# Designing a minibinder for the ribonuclease P protein component

Target, the ribonuclease P protein component from Betaproteobacteria: MTSLTPARIRGSAHYRLRGTGAFEAVFRAGRRIDGRFLQLVAAPALRSPGRVGYVIGGKAIPRAVDRNRLRRRLRETLRAARPAIAIYDVIVRVKGAVATGEIHAAAAEGPVLVEKLLAARIP

Starting binder: SKEELGEEVLKILKKAEETGEGHEEAAEEAKSMLRKAGYVVPLDEAENDEDAVTELALITLSIMYDQ

Computed backbone of the complex, before any changes:
């Protein structure tokens, strides 16, 4: 029985967007897809495979347990969207305040926004 | 302004990235600058000083592009 897949062991670190220039490129020119709680900002990946950054601010979500819950859900969403989403460098950000009772609703936007991003590309 | 603050913070972080050294000092200064301006700066994912610089850069850019 395999305890882990190679991709899952190294998934977050392997797919972590790094470098100020990479972040700037996404924020400056990326396509924005908005939900009520979340925004995806996506630009064509600079290097294959595309990587992901998460911005879950302490002002928006003051409690670490809530931020960790949301981040875990979003990582699962982005992982499930591979390899299709790997053509993009993606930043997932929380737009405004998310109450503890709203964390599930915010997380549920992840798959919806990913589907919108993938549907907009030329097939 | 948040744009001017962001530019100053990014300058510090970019220098550490470019030189490959001074990450601890850059991260501490960036955190101090952002916190003095009233931002809550949790580094939930950073496992070392290089990760901290990376996470701070992303936070700073998110602040600068926040509408």
């Amino acid at each position: 029985m395999t305890s882990l897949t190679p991709a899952r062991i190294r998934g977050s670190a392997h797919y972590r967007l790094r470098g100020t220039g990479a972040f700037e490129a996404v924020f400056r020119a990326g396509r924005r897809i908005d939900g009520r709680f979340l925004q995806l900002v996506a630009a064509p990946a600079l290097r294959s495979p595309g990587r992901v950054g998460y911005v879950i601010g302490g002002k928006a979500i003051p409690r670490a347990v809530d931020r960790n819950r949301l981040r875990r859900r979003l990582r699962e969403t982005l992982r499930a969207a591979r390899p299709a989403i790997a053509i993009y460098d993606v930043i997932v950000r929380v737009k405004g305040a998310v109450a503890t009772g709203e964390i599930h609703a915010a997380a549920a936007e992840g798959p919806v926004l990913v589907e919108k991003l993938l549907a907009a590309r030329i097939p | 302004s948040k744009e001017e603050l962001g530019e100053e913070v990014l300058k510090i972080l970019k220098k550490a990235e470019e030189t490959g050294e001074g990450h601890e000092e850059a991260a501490e200064e960036a955190k101090s600058m952002l916190r003095k301006a009233g931002y809550v700066v949790p580094l939930d994912e950073a496992e070392n000083d290089e990760d901290a610089v990376t996470e701070l850069a992303l936070i700073t850019l998110s602040i600068m592009y926040d509408q």

Nothing here is measured: all structures and outcomes are computed predictions.

## Helix 3 and the loop before it

How do the binder swaps Glu45→Asp and Ser62→Phe fare? Loop residue Glu45 touches target Arg71 and salt-bridges Arg75; Ser62, in helix 3, touches target Val55 and hydrogen-bonds to Arg93.

Prediction: The variant scores far below the starting design, which remains the current lead. Asp45 pairs with target Arg71 and Arg75, but Phe62 loses the hydrogen bonds and the binder shifts, perhaps to accommodate the ring.

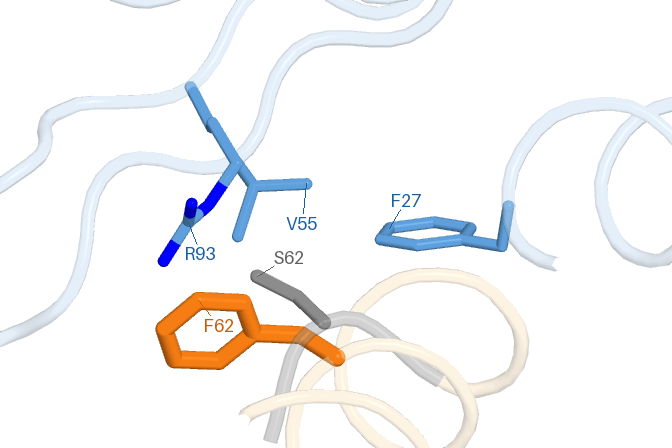
Ser62→Phe (old side chain gray, new orange) with target Phe27, Val55 and Arg93 (blue). These views use one predicted model apiece and draw its polar contacts as dashes; the text goes by what most predictions agree on, which may be fewer bonds.

What about Val40→Thr with Leu58→Phe? Val40, in the loop, rests against target Gly58 and Lys59; Leu58, in helix 3, nestles among target Phe23, Phe27, Gly53, Val55 and Ile91.

Prediction: This pair lands far below the current lead. No reliable binding arrangement emerges, so contacts cannot explain the drop.

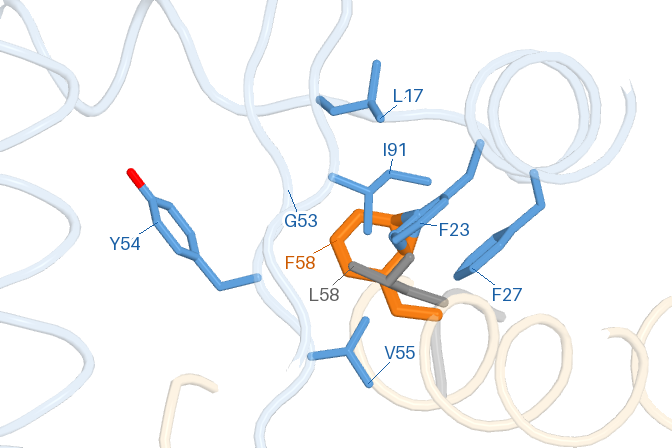
Leu58→Phe with target Phe23, Phe27, Val55 and Ile91.

What happens with Glu55→Asp and Leu58→Val? Glu55, in helix 3, has no steady partner, while Leu58 fills that hydrophobic pocket.

Prediction: The result is far below the current lead. Asp55 grazes target Arg16, and Val58 reaches only target Phe23 and Val55, probably leaving the pocket underfilled.

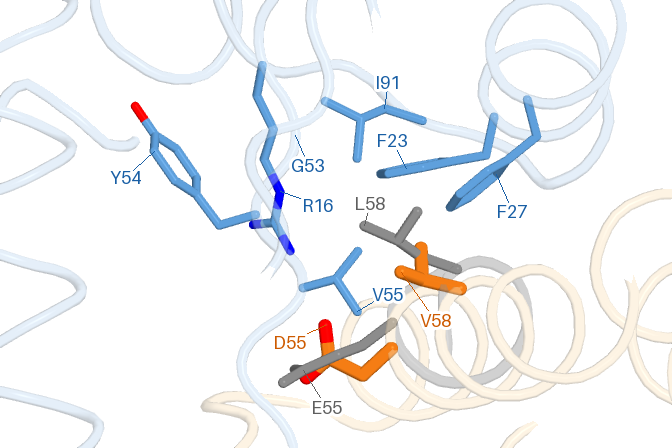
Leu58→Val and Glu55→Asp with target Arg16, Phe23 and Val55.

## The loop and the target's arginines

How does Asp44→Tyr compare? Loop residue Asp44 salt-bridges target Arg67 and Arg71.

Prediction: It scores below the current lead. Tyr44 lies against both arginines and hydrogen-bonds to target Ile56's backbone, apparently a poor trade for charge pairing.

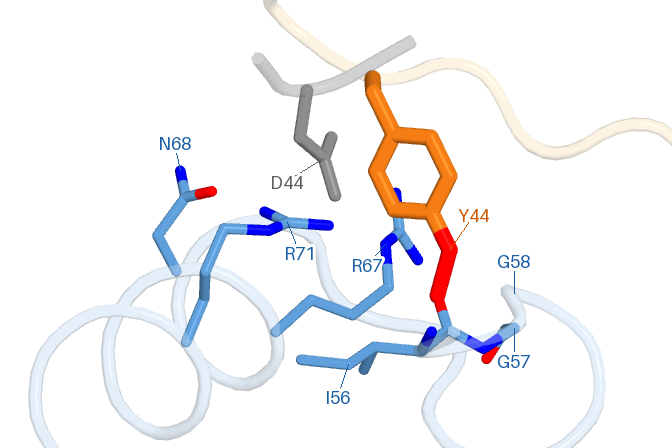
Asp44→Tyr with target Ile56, Arg67 and Arg71.

And Glu45→Asn? The glutamate leans on target Arg71 and pairs with Arg75.

Prediction: The variant is about level with the current lead and is not kept. Asn45 still touches Arg71 but loses the salt bridge; a new one between binder Glu55 and target Arg16 may compensate.

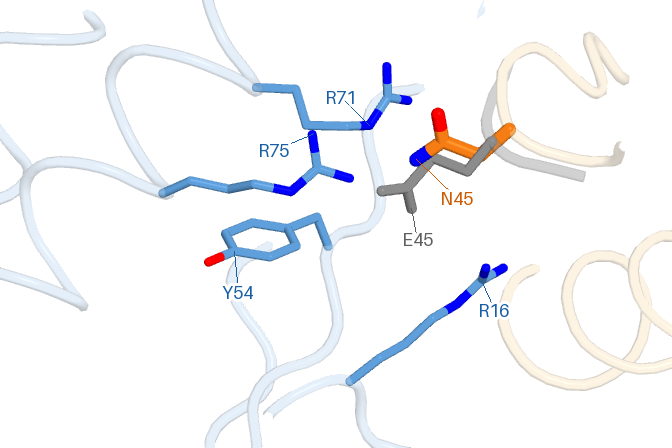
Glu45→Asn with target Arg16, Arg71 and Arg75.

What follows from Val40→Trp and Asp51→Tyr? Val40 contacts target Gly58 and Lys59; Asp51, in helix 3, salt-bridges target Arg16 and Arg18.

Prediction: Together they score below the current lead. Trp40 retains only Gly58, Tyr51 finds no steady partner, and binder Asp44 loses its salt bridges too. Reduced charge pairing is a likely cause.

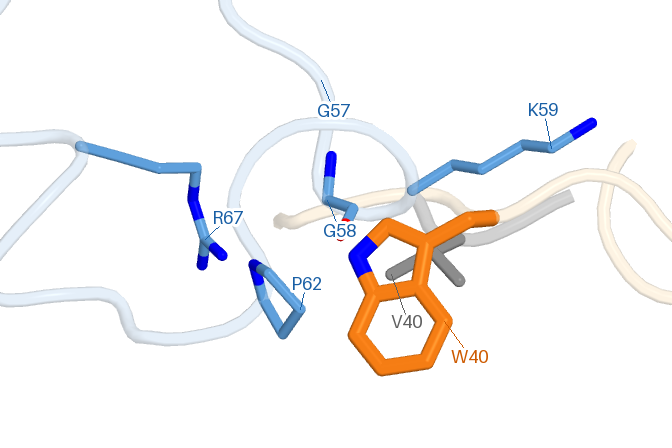
Val40→Trp with target Gly58, Lys59 and Arg67.

Where do Val40→Ile and Asp66→Ser leave the design? Val40 meets target Gly58 and Lys59, and Asp66, just past helix 3, salt-bridges target Arg93.

Prediction: It roughly ties the current lead, which stays. Ile40 preserves valine's contacts while Ser66 only brushes Arg93, suggesting this salt bridge is dispensable.

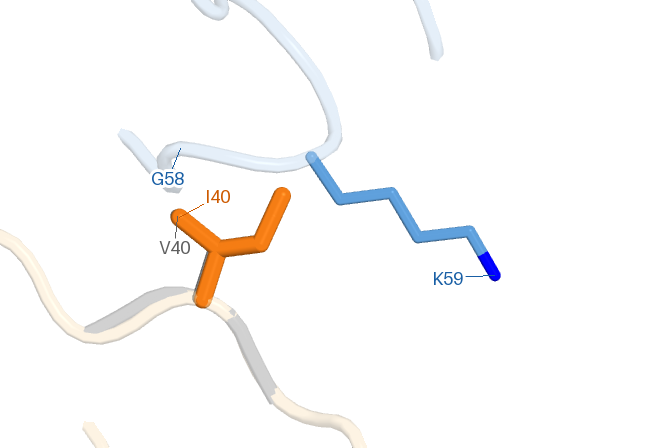
Val40→Ile with target Gly58 and Lys59.

## The helices and the central loop

What do Glu17→Met and Ser62→Gly do? Glu17, in helix 1, touches target Gly19 and hydrogen-bonds to Thr20's side chain and backbone; Ser62 bonds to target Arg93.

Prediction: They score far below the current lead. Met17 touches target Leu17 and Thr20, and Gly62 hardly reaches the target. Both positions lose their hydrogen bonds, and either loss could be responsible.

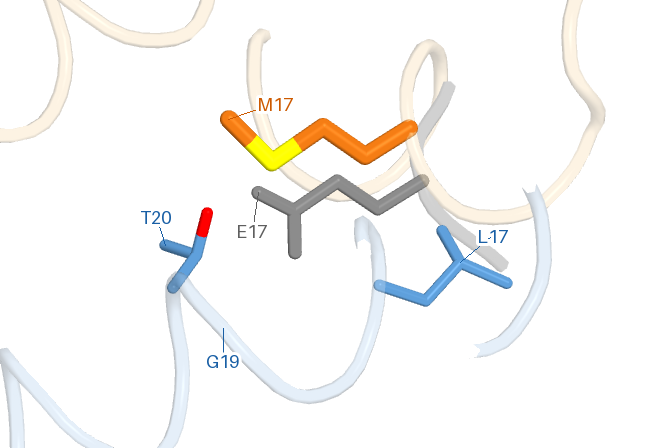
Glu17→Met with target Leu17, Gly19 and Thr20.

How about Arg35→Glu with Glu45→Gln? Arg35, in helix 2, makes no lasting contact; Glu45 engages target Arg71 and Arg75.

Prediction: This variant scores above the current lead and replaces it. Gln45 keeps touching Arg71 and hydrogen-bonds to target Arg75 and Tyr54's backbone. Glu35 has no steady contact, though its charge may suit the arginine-rich target; neither swap can be credited alone.

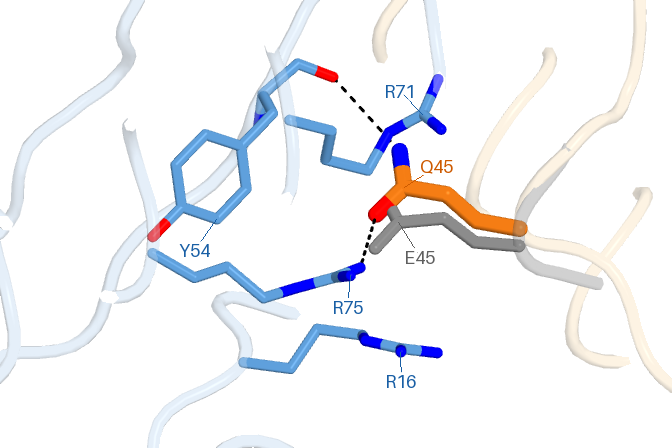
Glu45→Gln with target Tyr54, Arg71 and Arg75.

What comes of Gln45→Arg? The glutamine links target Tyr54, Arg71 and Arg75.

Prediction: The design falls below the current lead. Arg45 gives up the hydrogen bonds and places positive charge near both arginines, which probably repel it.

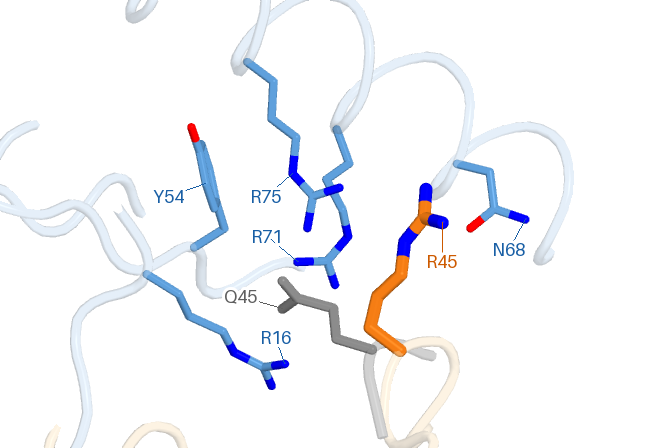
Gln45→Arg with target Tyr54, Arg71 and Arg75.

How do Glu17→Asn and Pro42→Leu compare? Glu17 hydrogen-bonds to target Thr20; loop residue Pro42 sits against target Gly58 and Arg67.

Prediction: They come in below the current lead. Both new residues only skim those partners; asparagine may be too short, and leucine may fit the loop poorly.

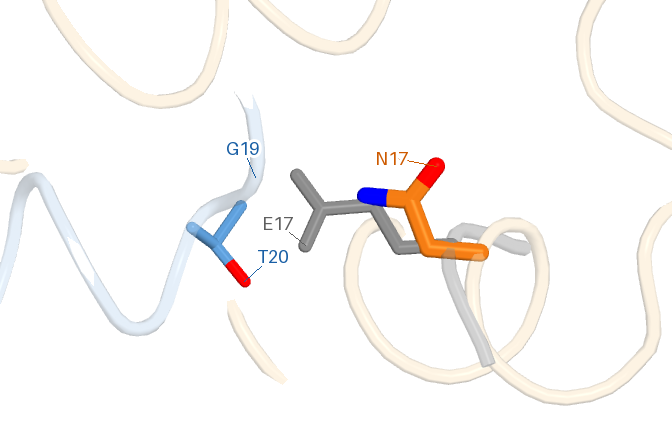
Glu17→Asn with target Gly19 and Thr20, the old binder overlaid on the new pose.

What is the effect of Thr54→Ile and Ser62→Arg? Thr54, in helix 3, touches target Arg18 and Phe23; Ser62 meets target Phe27, Val55 and Arg93.

Prediction: The pair scores far below the current lead. The binder cannot be placed reliably, so crowding and repulsion between Arg62 and target Arg93 are only a guess.

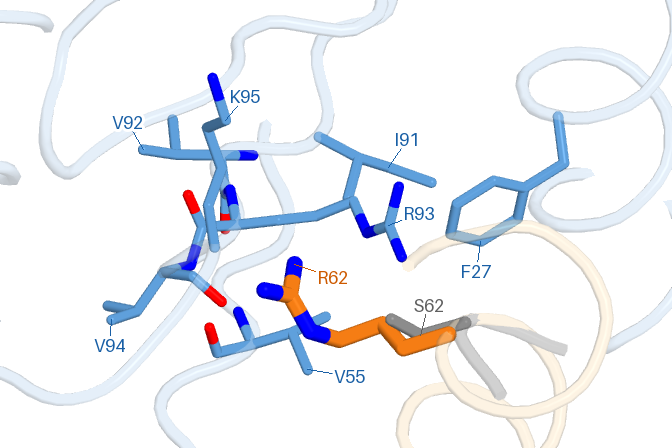
Ser62→Arg with target Phe27, Val55 and Arg93, the variant overlaid on the earlier design's pose.

And Glu17→Gln with Asp66→Phe? Glu17 hydrogen-bonds to target Thr20, while Asp66 pairs with target Arg93.

Prediction: These swaps put the design far below the current lead. Gln17 bonds to Thr20's side chain but no longer its backbone. Phe66 lies against target Phe27, Arg32 and Arg93, and binder Ser62 loses its backbone bond to Arg93. The added packing seemingly cannot replace the polar links.

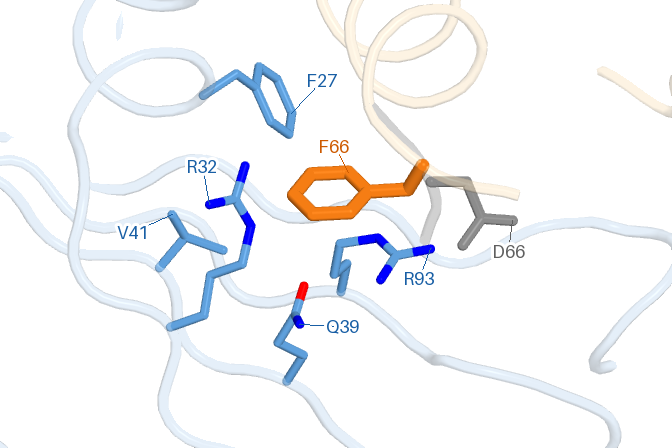
Asp66→Phe with target Phe27, Arg32 and Arg93.

Where does Asp44→Ser land? The aspartate salt-bridges target Arg67 and Arg71.

Prediction: Far below the current lead. Ser44 manages only a hydrogen bond to Arg71. Since tyrosine also scores below aspartate, negative charge appears to matter here.

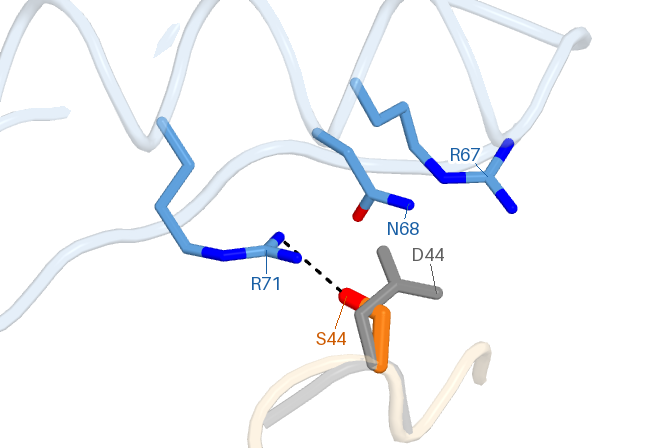
Asp44→Ser with target Arg67, Asn68 and Arg71.

## Helix 3 and the surface around target Phe23

What does Thr54→Asp do? The threonine rests on target Arg18 and Phe23.

Prediction: Scoring far above the current lead, this variant takes its place. Asp54 keeps both contacts, salt-bridges Arg18 and hydrogen-bonds to target Gly19's backbone. A short carboxylate seems well suited to a spot offering both positive charge and a backbone donor.

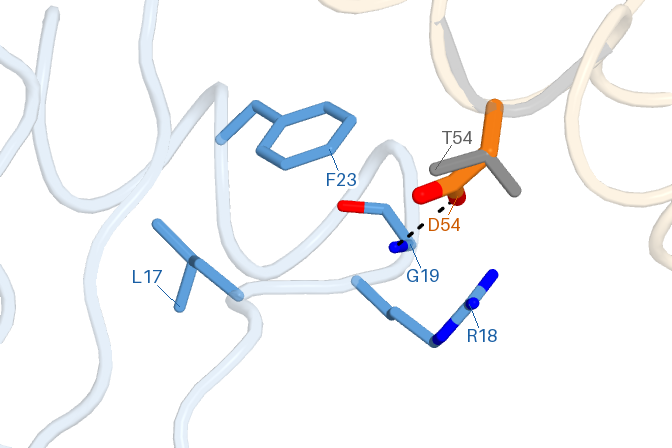
Thr54→Asp with target Arg18, Gly19 and Phe23.

How do Leu58→Arg and Ser62→Gly fare? Leu58 occupies the hydrophobic pocket; Ser62 touches target Phe27 and Val55 and bonds to Arg93.

Prediction: They score far below the current lead. Arg58 bonds to target Tyr54's backbone but sheds much of the packing and approaches target Arg71, probably unfavorably given their like charges. Gly62 retains just the backbone bond to Arg93.

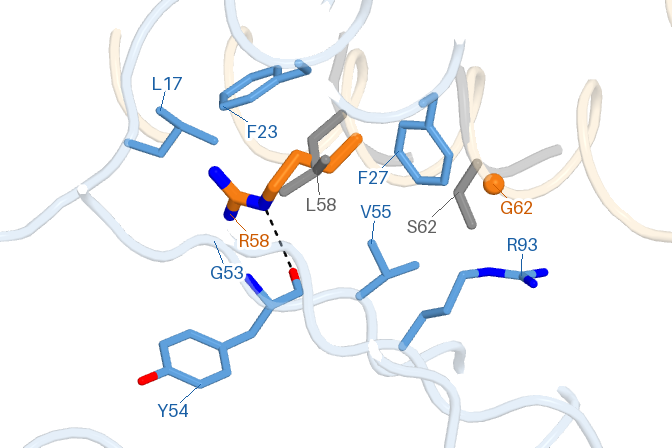
Leu58→Arg and Ser62→Gly with target Phe23, Tyr54 and Arg93.

What about Leu58→Tyr alone? Leucine contacts target Phe23, Phe27, Gly53, Val55 and Ile91.

Prediction: The variant drops far below the current lead. Tyr58 loses Phe27, keeps the rest and hydrogen-bonds to target Leu17's backbone. Taken with the other variants here, this suggests a pocket matched to leucine's size and shape.

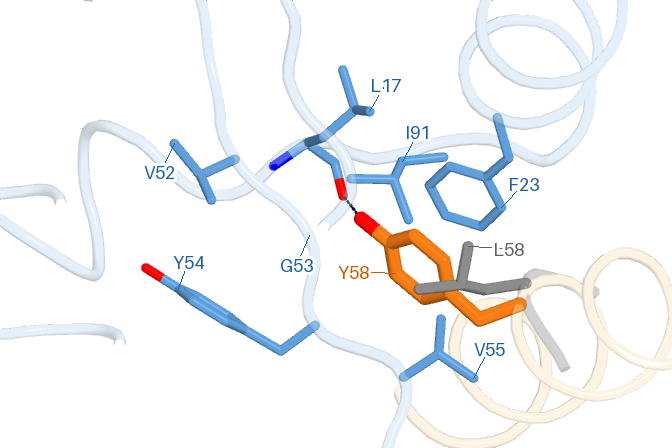
Leu58→Tyr with target Leu17, Phe23, Val55 and Ile91.

What happens with Pro42→Thr and Leu61→Phe? Pro42 touches target Gly58 and Arg67; Leu61, in helix 3, covers target Phe23, Glu24 and Phe27.

Prediction: The pair scores above the current lead and is carried forward. Thr42 keeps Arg67 and hydrogen-bonds to Gly58's backbone, while Phe61 adds target Thr20 to leucine's contacts. The new bond, the broader aromatic surface or both may help.

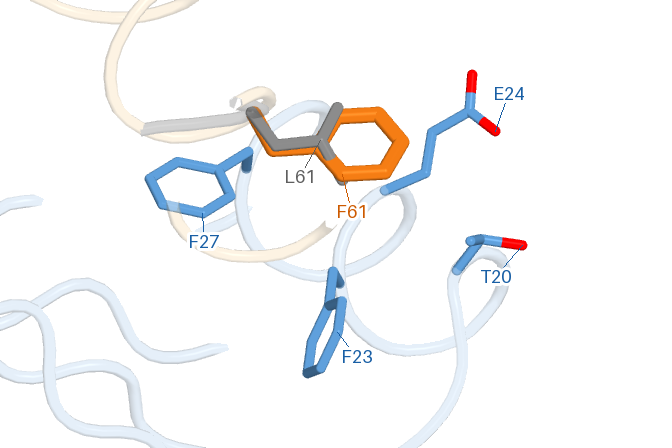
Leu61→Phe with target Thr20, Phe23, Glu24 and Phe27.

How does Asp54→Ala compare? In the current lead, Asp54 touches target Arg18 and Phe23 and bonds to Gly19's backbone.

Prediction: It scores below the current lead. Ala54 merely grazes Phe23, supporting the idea that aspartate's reach and hydrogen bonding matter.

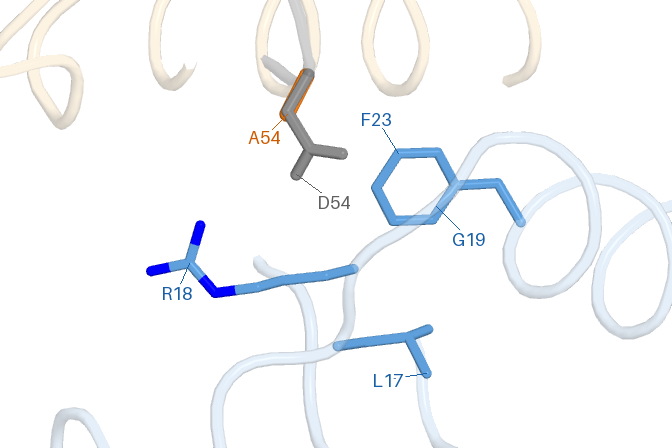
Asp54→Ala with target Arg18, Gly19 and Phe23.

## The whole interface

The best design carries Arg35→Glu, Pro42→Thr, Glu45→Gln, Thr54→Asp and Leu61→Phe. It scores far above the start, with a confidently predicted interface.

Final binder: SKEELGEEVLKILKKAEETGEGHEEAAEEAKSMLEKAGYVVTLDQAENDEDAVDELALITFSIMYDQ

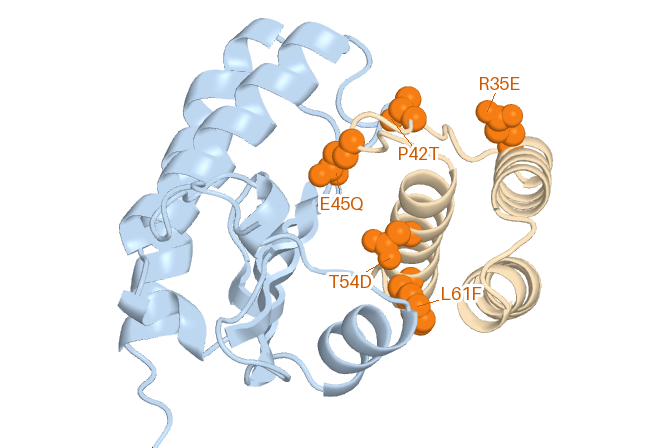
The final complex, target pale blue and binder pale orange, with side chains that differ from the start as orange spheres.

The predictions favor a hydrophobic center flanked by acids and hydrogen-bonding groups. On the binder, Leu58 fills the pocket by target Phe23 and Val55, Asp44 pairs with target Arg67 and Arg71, and Asp54 meets target Arg18 and Gly19; single swaps support all three. Evidence from paired swaps is less certain, but favors small, polar Ser62 beside target Arg93, long, acidic Glu17 at target Thr20, aromatic Phe61 near the pocket, and Thr42 and Gln45 bonding to the target's backbone. Binder positions 40 and 66 appear to tolerate isoleucine and serine respectively.

The predictions disfavor replacing the binder's Leu58, removing the acid at 44 or 54, adding positive charge near the target's arginines, and putting either a bulky residue or glycine at 62.